User: Here are the two chains.
Target, a GIY-YIG nuclease family protein from Salmonella enterica (possibly one domain of it): MGLINELVYIIFMVMNVRFARTTGEKTYFNYIILCGGIIKIGRTANVNARLSELSFRLGIGCTLYSLFSYPSRQIACIAEKKAHEILKPYQTLPFNLKFGGSSEFFNVEPSIALSALAFTGGDIIYQHY
Starting binder, a 75-residue minibinder: SNMLQNEIFALIMEIRDILVNAGMSEERADETIDNLFEMYEGLDTEEDKKEFKSAAQEVIRRLKEAVKKHDEENQ

Modelled complex:
């Protein structure tokens, strides 16, 4: 077994076997989060944890601009993809390129991002003034 | 707690570093740890979070052991 495949196998056996059930049926969310002058649009089961993760990884304080709810992760993923496609002209790289979701950052007015995400359907449950 | 959460985040980022240093692409490593962050997001209790921390520590020990063994065999 090659080294990389062995490392992936270790992670899978220790983590996925133990914690796979934690992603069961749940209401899922798409967010718009402000990250130091650019925004991130993504999905999460738990926005407070996601804010903490982003702030930790970027080394800056991030704040929630808006949050949309969906009946499932699959529906949230579809809406997220559509919003990213609409906003692709504004796509930008974050200051910290250690993100697998770097295609999810945009240099755009948050209200424009809000309109794009609202177009994809979903129930807005929070909006920052 | 914020202390437990920050400890868990640090462990996940350490896993990322081990993967990249072992030759995994940053894109693949980030996809791998995004799954770990998503698992963490799904945990409901402090007991589950403590178990997750313990499991992440176990992963790190086994990853380091596998890399060391590989390096000794190929160096």
């Amino acid at each position: 077994m090659g080294l990389i495949n062995e490392l992936v196998y270790i992670i899978f056996m220790v983590m996925n076997v133990r914690f796979a059930r934690t992603t069961g049926e749940k209401t899922y969310f798409n967010y718009i989060i402000l990250c130091g002058g650019i925004i991130k649009i993504g999905r999460t089961a738990n926005v407070n944890a996601r804010l903490s993760e982003l702030s930790f990884r970027l080394g800056i304080g991030c704040t929630l601009y808006s949050l949309f709810s969906y009946p499932s992760r699959q529906i949230a993923c579809i809406a997220e993809k559509k919003a990213h496609e609409i906003l692709k002209p504004y796509q930008t790289l974050p200051f910290n390129l250690k993100f697998g979701g770097s295609s999810e950052f945009f240099n755009v007015e948050p209200s424009i991002a809000l309109s794009a995400l609202a177009f994809t359907g979903g129930d807005i449950i929070y909006q920052h003034y | 707690s914020n202390m437990l959460q920050n400890e868990i985040f640090a462990l996940i980022m350490e896993i990322r570093d081990i993967l990249v240093n072992a030759g995994m692409s940053e894109e693949r490593a980030d996809e791998t740890i995004d799954n770990l962050f998503e698992m963490y997001e799904g945990l409901d209790t402090e007991e589950d979070k403590k178990e997750f921390k313990s499991a992440a520590q176990e992963v790190i020990r086994r990853l380091k052991e596998a890399v060391k063994k590989h390096d000794e065999e190929n160096q």
Where does the binder sit?

Model: It is a three-helix protein lying against two kinds of surface. One is greasy: the target's first helix, with Leu3, Leu7, Ile10, Ile11, Val14, Met15 and Phe19, faced mostly by binder helix 3 and by Leu19, Leu36 and Met39. The other is more polar and rich in positive charge: target Arg50, Arg57 and Arg73, with Ser52, Glu53 and Phe56 nearby, faced by binder helices 1 and 2. The structures and the binding effects discussed here are all computed predictions; none has been measured in a laboratory.

User: The first candidate carries one mutation in helix 3, alanine 55 to isoleucine. Ala55 packs against target Met15 and Phe19. Is it predicted to bind less well than the baseline?

Model: No, comparable binding is predicted, so the baseline stays. Ile55 keeps both contacts and adds target Val14 and Arg18, while binder Glu58 loses its contact with Val14. The larger nonpolar side chain probably gains little because this patch is already covered.

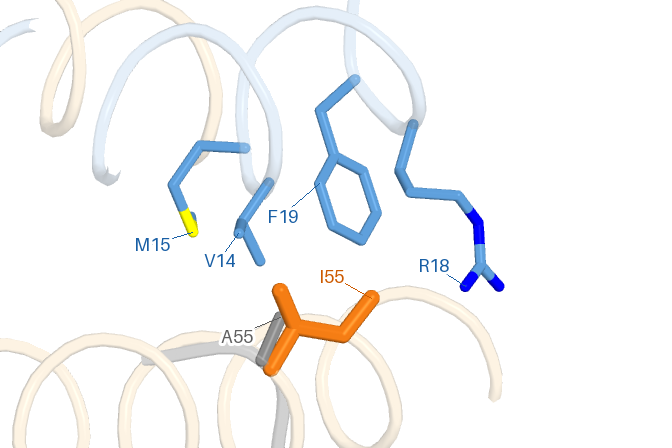
Alanine 55 to isoleucine, with the old side chain in gray, the new one in orange and target Val14, Met15, Arg18 and Phe19 in blue. Each close-up shows one of several predicted models, with close polar atoms joined by dashes; the text follows the consensus of the predictions, so the two can differ.

User: Next, glutamate 26 to arginine, at the start of helix 2. Glu26 only grazes target Leu97. What does this do to the predicted strength of the complex?

Model: Nothing notable is predicted, and the baseline is unchanged. Arg26 also just grazes Leu97. Reversing the charge probably matters little here because neither side chain engages the target closely.

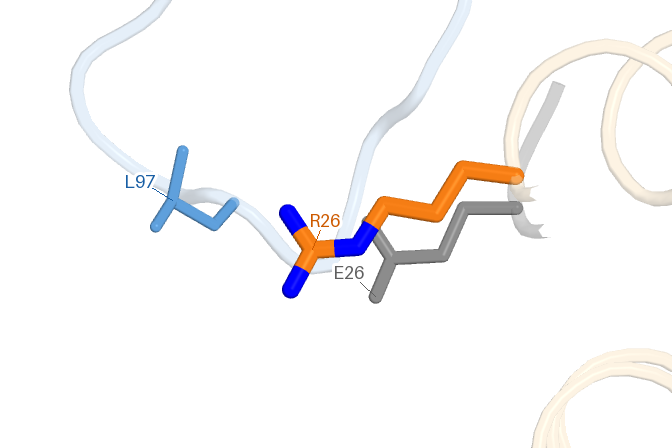
Glutamate 26 to arginine, shown beside target Leu97.

User: Now helix 1: phenylalanine 9 to alanine. Phe9 packs on target Ser52, Glu53 and Phe56. Would you expect the mutation to help the binder engage the target?

Model: No, it is predicted to hinder engagement, and the baseline stays. Ala9 makes no steady contact with the target. Binder Gln5 also loses its hydrogen bond to Ser52, and Asp30 its salt bridge with Arg57. Alanine is likely too small to fill the space phenylalanine occupied.

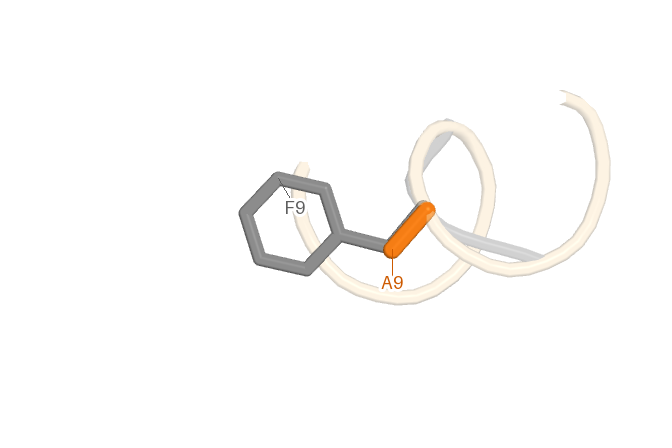
Phenylalanine 9 to alanine, with the old binder laid onto the new pose; no target residue is close enough to be drawn.

User: The next candidate has four mutations: phenylalanine 9 to tyrosine, leucine 19 to lysine, leucine 36 to tyrosine and alanine 66 to valine. Leu19 packs on target Leu7 and Ile11, Leu36 on Met15, and Ala66 lies at the edge of the first target helix. Is predicted binding lower or higher?

Model: Much lower, by prediction, so the baseline stays. The model finds no reliable placement for this binder, so there are no new contacts to interpret. Putting a charged lysine against a greasy surface is a plausible problem, but the four changes can't be separated.

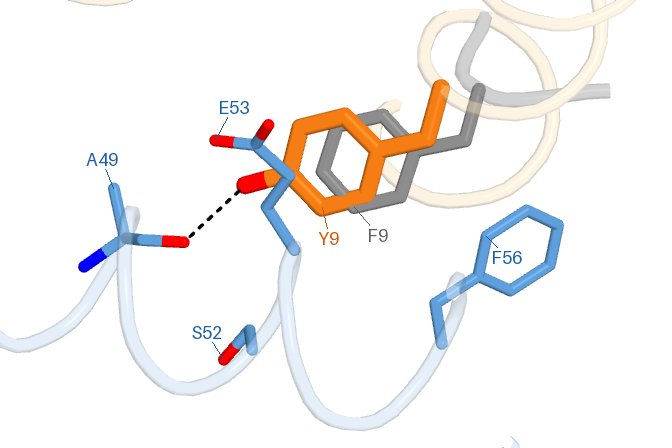
Phenylalanine 9 to tyrosine, from the four-mutation candidate, with target Ala49, Ser52, Glu53 and Phe56.

User: In helix 2, glutamate 38 to aspartate. Glu38 hydrogen-bonds to target Tyr28 and forms a salt bridge with Arg73. Is this candidate predicted to bind less well than the baseline?

Model: Yes, weaker binding is predicted, and the baseline stays. Asp38 pairs with target Arg21 and Arg50 instead, giving up Tyr28 and Arg73. The charge is the same, so the shorter side chain is the likely cause.

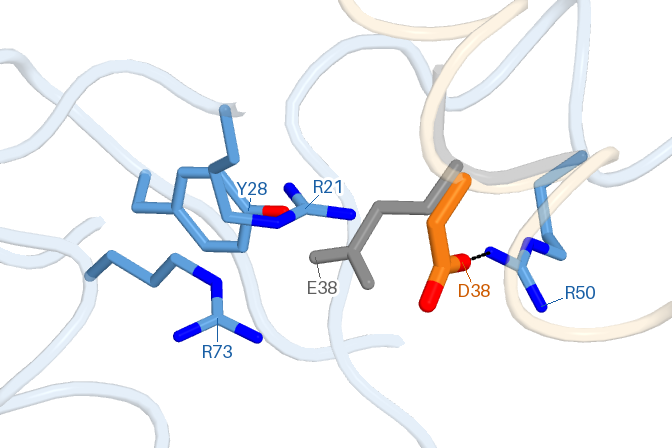
Glutamate 38 to aspartate, with target Arg21, Tyr28, Arg50 and Arg73.

User: Another set of four: asparagine 6 to leucine, phenylalanine 9 to threonine, methionine 24 to tyrosine and methionine 39 to glutamate. Asn6 brushes target Phe56, Met24 packs on Ile4, and Met39 packs on Met15, Asn16 and Phe19. What happens to the predicted strength of the complex?

Model: It is predicted to fall severely, and the baseline stays. Again no trustworthy pose emerges. A charged glutamate among nonpolar target residues could well be costly, but no single mutation can be blamed.

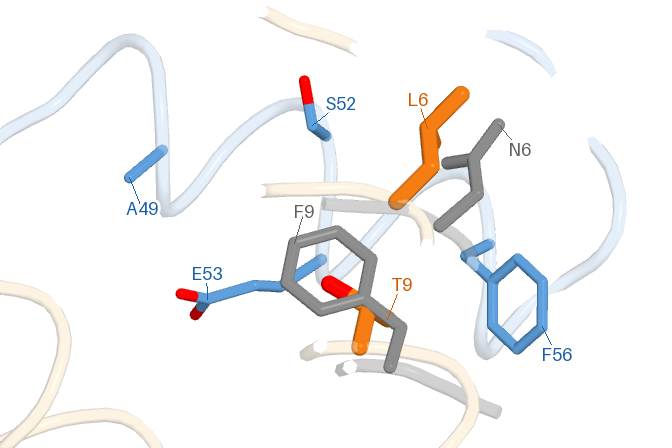
Asparagine 6 to leucine and phenylalanine 9 to threonine, with target Ala49, Ser52, Glu53 and Phe56.

User: Back to one position: phenylalanine 9 to isoleucine, where Phe9 packs on target Ser52, Glu53 and Phe56. Would you expect it to help the binder engage the target?

Model: Yes, it is predicted to help, and this candidate becomes the baseline. Ile9 touches the same three residues. Nearby, binder Gln5 and Tyr40 now pack on target Ala49, and Glu41 on Asn46. A bulky but non-aromatic side chain seems to suit this spot, filling it where alanine could not.

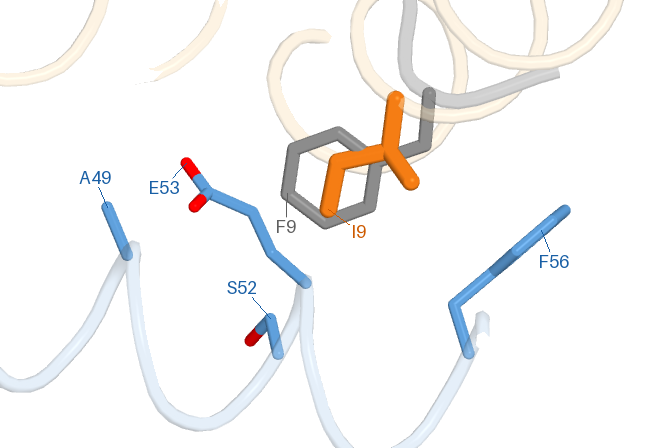
Phenylalanine 9 to isoleucine, with target Ala49, Ser52, Glu53 and Phe56.

User: On that baseline, glutamine 5 to glutamate. Gln5 packs on target Ala49 and hydrogen-bonds to Ser52. Is predicted binding lower or higher?

Model: Neither; it is predicted to be essentially the same, and the baseline stays. Glu5 keeps the hydrogen bond to Ser52 but loses Ala49, and the backbone of binder Gly42 loses a hydrogen bond to target Lys26. The retained hydrogen bond may explain why so little changes.

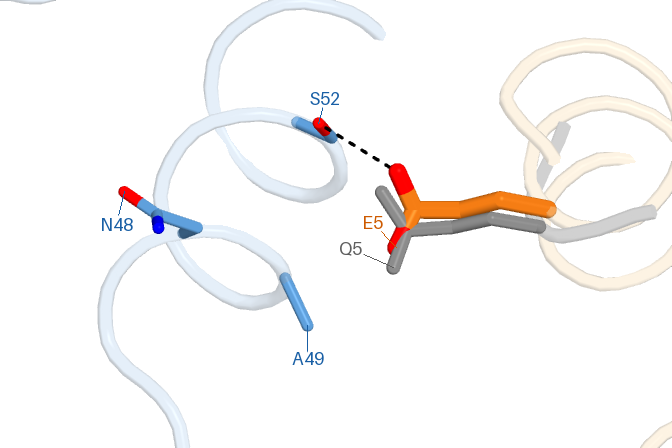
Glutamine 5 to glutamate, with target Asn48, Ala49 and Ser52.

User: Now glutamate 41 to leucine, in helix 2. Glu41 hydrogen-bonds to target Thr44, forms a salt bridge with Arg50, and packs on Asn46, Arg50 and Glu53. Is it predicted to bind less well than the baseline?

Model: Yes, far weaker binding is predicted, so the baseline stays. Leu41 packs only on target Asn46 and Ala49. Leucine carries no charge to pair with Arg50 and cannot replace the hydrogen bond, which probably accounts for much of the predicted loss.

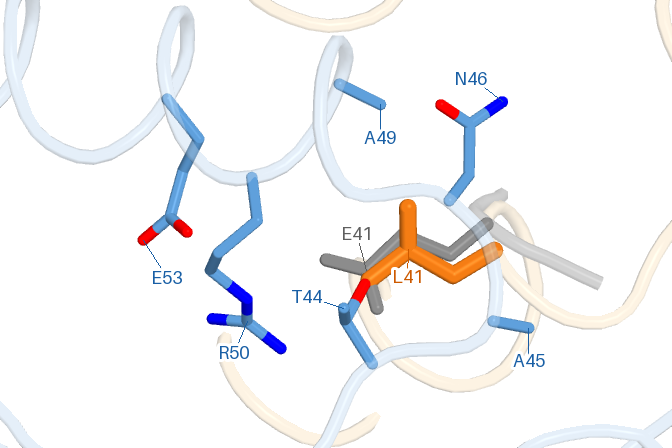
Glutamate 41 to leucine, with target Thr44, Ala45, Asn46, Ala49, Arg50 and Glu53.

User: Four together: asparagine 2 to lysine, aspartate 30 to glutamate, glycine 42 to leucine and aspartate 48 to glutamate. Asn2 has no steady contact and Asp48 barely reaches target Phe19. Asp30 pairs with Arg57 and touches Phe99 and Gly100, while the backbone of Gly42 hydrogen-bonds to Lys26. What does the set do to the predicted strength of the complex?

Model: It is predicted to strengthen it, and this candidate becomes the baseline. Glu30 keeps Arg57 and now packs on target Gly101 and Ser102. Leu42 packs on Thr23, Lys26 and Ala45, and Glu48 forms a salt bridge with Arg21. Lys2 still has no steady contact. The added contacts fit the predicted gain, but credit can't be divided among the four.

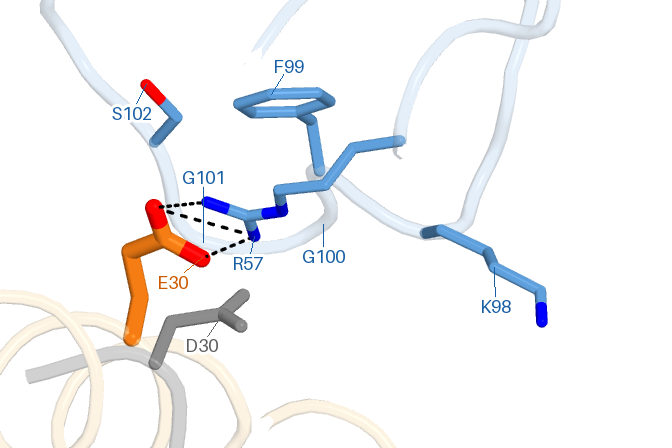
Aspartate 30 to glutamate, from the four-mutation candidate, with target Arg57, Lys98, Phe99, Gly100, Gly101 and Ser102.

User: In helix 3, glutamate 51 to valine. Glu51 packs on target Phe19. Would you expect this to help?

Model: No, it is predicted to hinder engagement badly, and the baseline stays. Val51 still packs on Phe19, and the shifts elsewhere are small. The contacts don't explain so large a predicted loss.

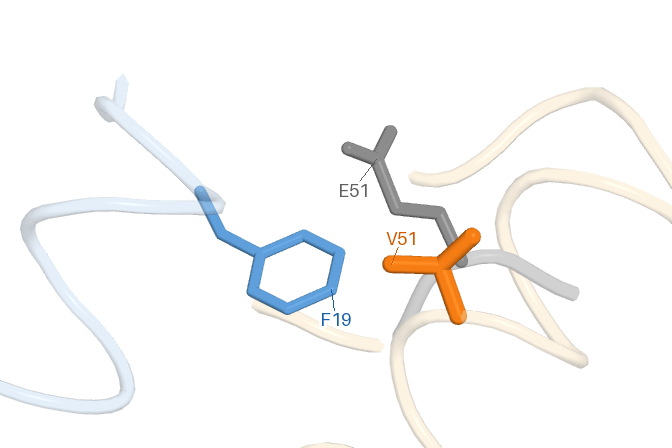
Glutamate 51 to valine, with target Phe19.

User: Next, threonine 32 to isoleucine in helix 2. Thr32 barely meets target Ile11. Is predicted binding lower or higher?

Model: Neither; the prediction comes out about the same, and the baseline stays. Ile32 does pack on Ile11, as a larger nonpolar side chain might, but the extra contact brings no clear predicted benefit.

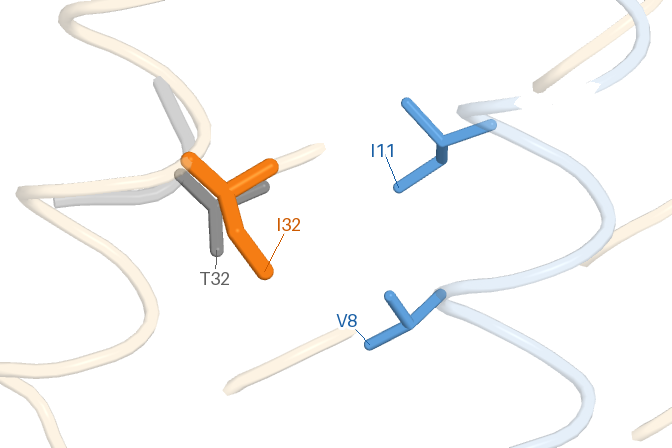
Threonine 32 to isoleucine, with target Val8 and Ile11.

User: Glutamine 5 to glutamate comes up again, now on the newer baseline, where Gln5 hydrogen-bonds to target Ser52. Is it predicted to bind less well than that baseline?

Model: No, better binding is predicted, and this candidate becomes the baseline. Glu5 keeps the hydrogen bond and also packs on Ser52. The same mutation made no real predicted difference earlier, so its value seems to depend on the surrounding sequence; the contacts don't show why.

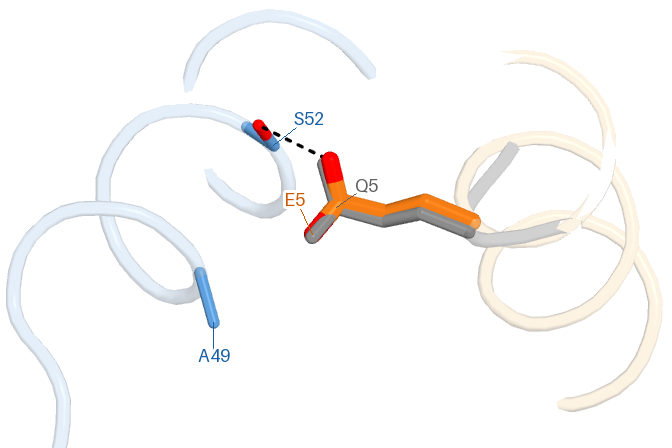
Glutamine 5 to glutamate on the newer baseline, with target Ala49 and Ser52.

User: Glutamate 41 again, this time to aspartate. Glu41 still bonds to target Thr44, pairs with Arg50, and packs on Asn46 and Glu53. What does this do to the predicted strength of the complex?

Model: It is predicted to lower it severely, and the baseline stays. Asp41 loses Thr44, Asn46 and Arg50, keeping only an unfavorable closeness to the like-charged Glu53. Binder Glu5 and Ile9 also lose their contacts with Ser52. Since the charge is unchanged, the shorter reach is the likely problem.

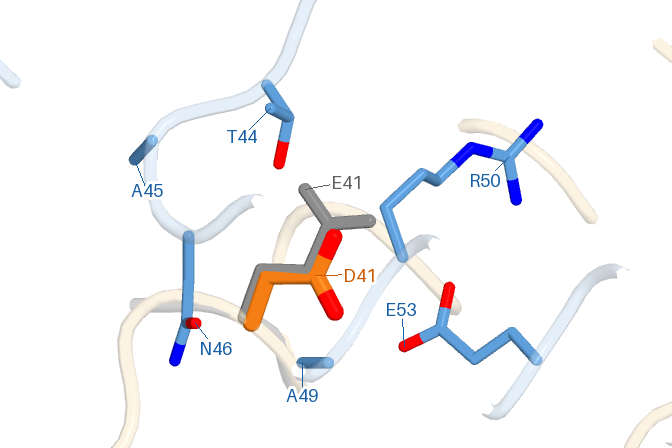
Glutamate 41 to aspartate, with target Thr44, Ala45, Asn46, Ala49, Arg50 and Glu53.

User: In helix 1, alanine 10 to valine. Ala10 packs on target Phe56. Would you expect it to help engagement?

Model: No, it is predicted to hinder it, and the baseline stays. Val10 still packs on Phe56, but binder Glu5 and Ile9 both lose Ser52. The bulkier side chain may crowd this part of the interface.

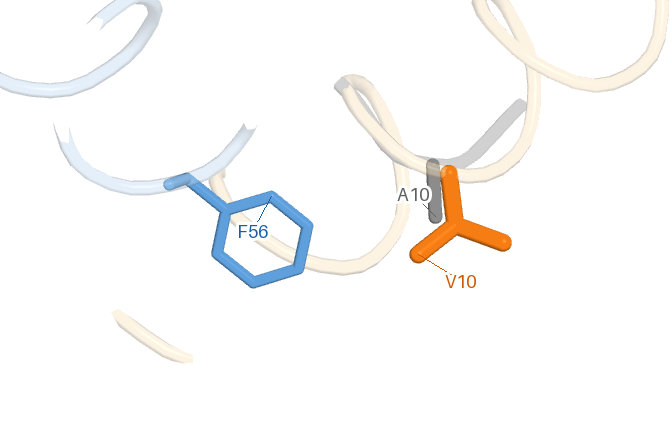
Alanine 10 to valine, with target Phe56.

User: Glutamate 26 to arginine returns on the current baseline, where Glu26 barely touches target Leu97 and Gly100. Is predicted binding lower or higher?

Model: Lower this time, by prediction, so the baseline stays. Arg26 hydrogen-bonds to the backbone of target Lys98 and packs on Lys98 and Gly100, yet binder Arg16 loses its packing on Lys98 and Glu5 its packing on Ser52. Bringing a positive side chain up to a lysine may offset what the new contacts offer.

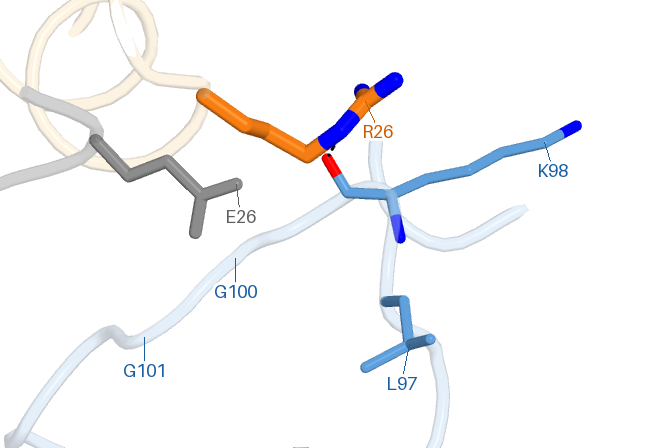
Glutamate 26 to arginine on the current baseline, with target Leu97, Lys98, Gly100 and Gly101.

User: Four more together: glycine 23 to threonine, methionine 24 to isoleucine, glutamate 27 to glutamine and leucine 63 to tyrosine. Gly23 grazes target Ile4, Met24 packs on it, Glu27 touches nothing steadily, and Leu63 packs on Leu7, Ile10 and Ile11. Is the set predicted to bind less well than the baseline?

Model: Yes, far weaker binding is predicted, and the baseline stays. Tyr63 packs on target Leu3 and Leu7 but leaves Ile10 and Ile11, and Ile24 only grazes Ile4. Binder Glu38 also loses its packing on Tyr28 and Arg73. Poorer nonpolar contact may contribute, though the mutations can't be told apart.

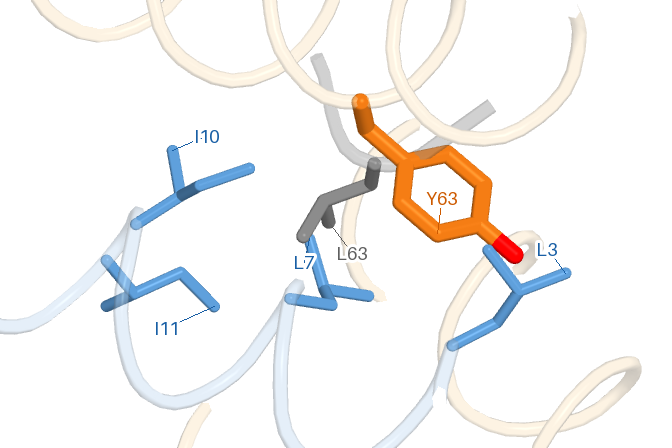
Leucine 63 to tyrosine, from the four-mutation candidate, with target Leu3, Leu7, Ile10 and Ile11.

User: And glutamate 48 to glycine, in helix 3? Glu48 forms a salt bridge with target Arg21. What happens to the predicted strength of the complex?

Model: It is predicted to drop, and the baseline stays. Gly48 merely grazes Phe19. Binder Asn35 picks up a hydrogen bond to Arg21, which doesn't make up the predicted difference. Losing the charged partner for Arg21 is the likely reason.

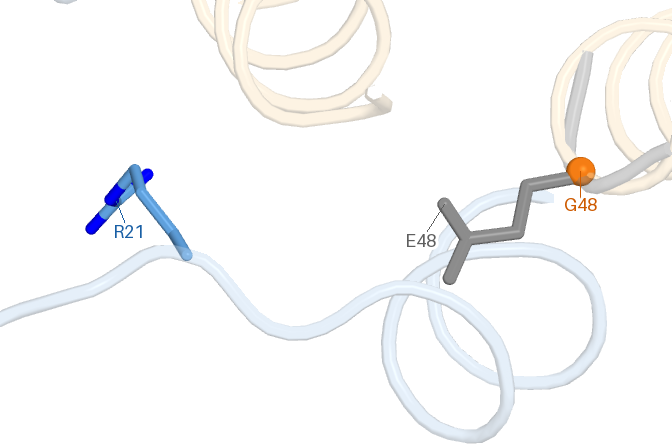
Glutamate 48 to glycine, with target Arg21.

User: Which candidate ends up best?

Model: That was the last one, so the best is the baseline set by the second glutamine 5 to glutamate trial. It carries Lys2, Glu5, Ile9, Glu30, Leu42 and Glu48, and is predicted to bind far better than the starting design.
Final binder: SKMLENEIIALIMEIRDILVNAGMSEERAEETIDNLFEMYELLDTEEEKKEFKSAAQEVIRRLKEAVKKHDEENQ

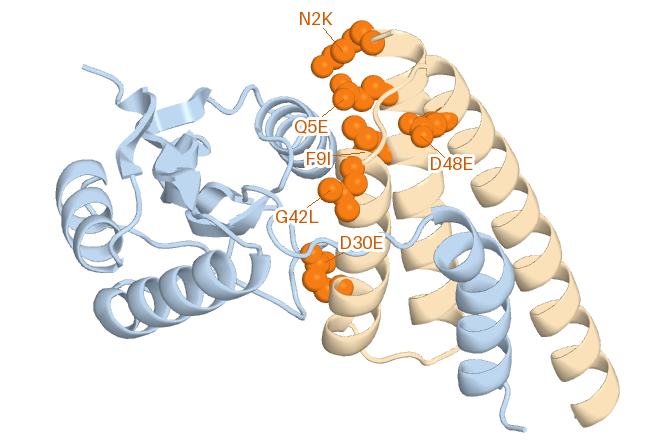
The whole final complex, with the target in pale blue, the binder in pale orange and the side chains that differ from the start as orange spheres.

User: So what does this target want from a binder?

Model: The predictions favor long acidic side chains facing its positive patches. Glutamate at 41 reaches target Arg50 and Thr44, and both leucine and the shorter aspartate are predicted to be far worse. Glutamate at 38, which meets Tyr28 and Arg73, is favored over aspartate, and glutamate at 48, which meets Arg21, over glycine. Glutamate at 5 is favored only in the later background.

Position 9 favors a bulky nonpolar side chain against Ser52, Glu53 and Phe56: isoleucine over phenylalanine, and either over alanine. Tyrosine and threonine there appeared only in poorly predicted combinations. Neighboring position 10 favors staying small, as alanine.

Along the first target helix, the predictions favor keeping the nonpolar residues at 19, 24, 36, 39 and 63. That advice is less certain, because each was changed only alongside others. Extra bulk at 55 or 32 brings no clear predicted gain.

What to avoid, on these predictions, is shortening or neutralizing the glutamates that pair with arginines, replacing Glu51 with valine, for reasons the contacts leave open, and placing arginine at 26, which is predicted to be anywhere from neutral to harmful. Leu42 and Glu30 belong to a favorable set, but their separate worth remains unknown.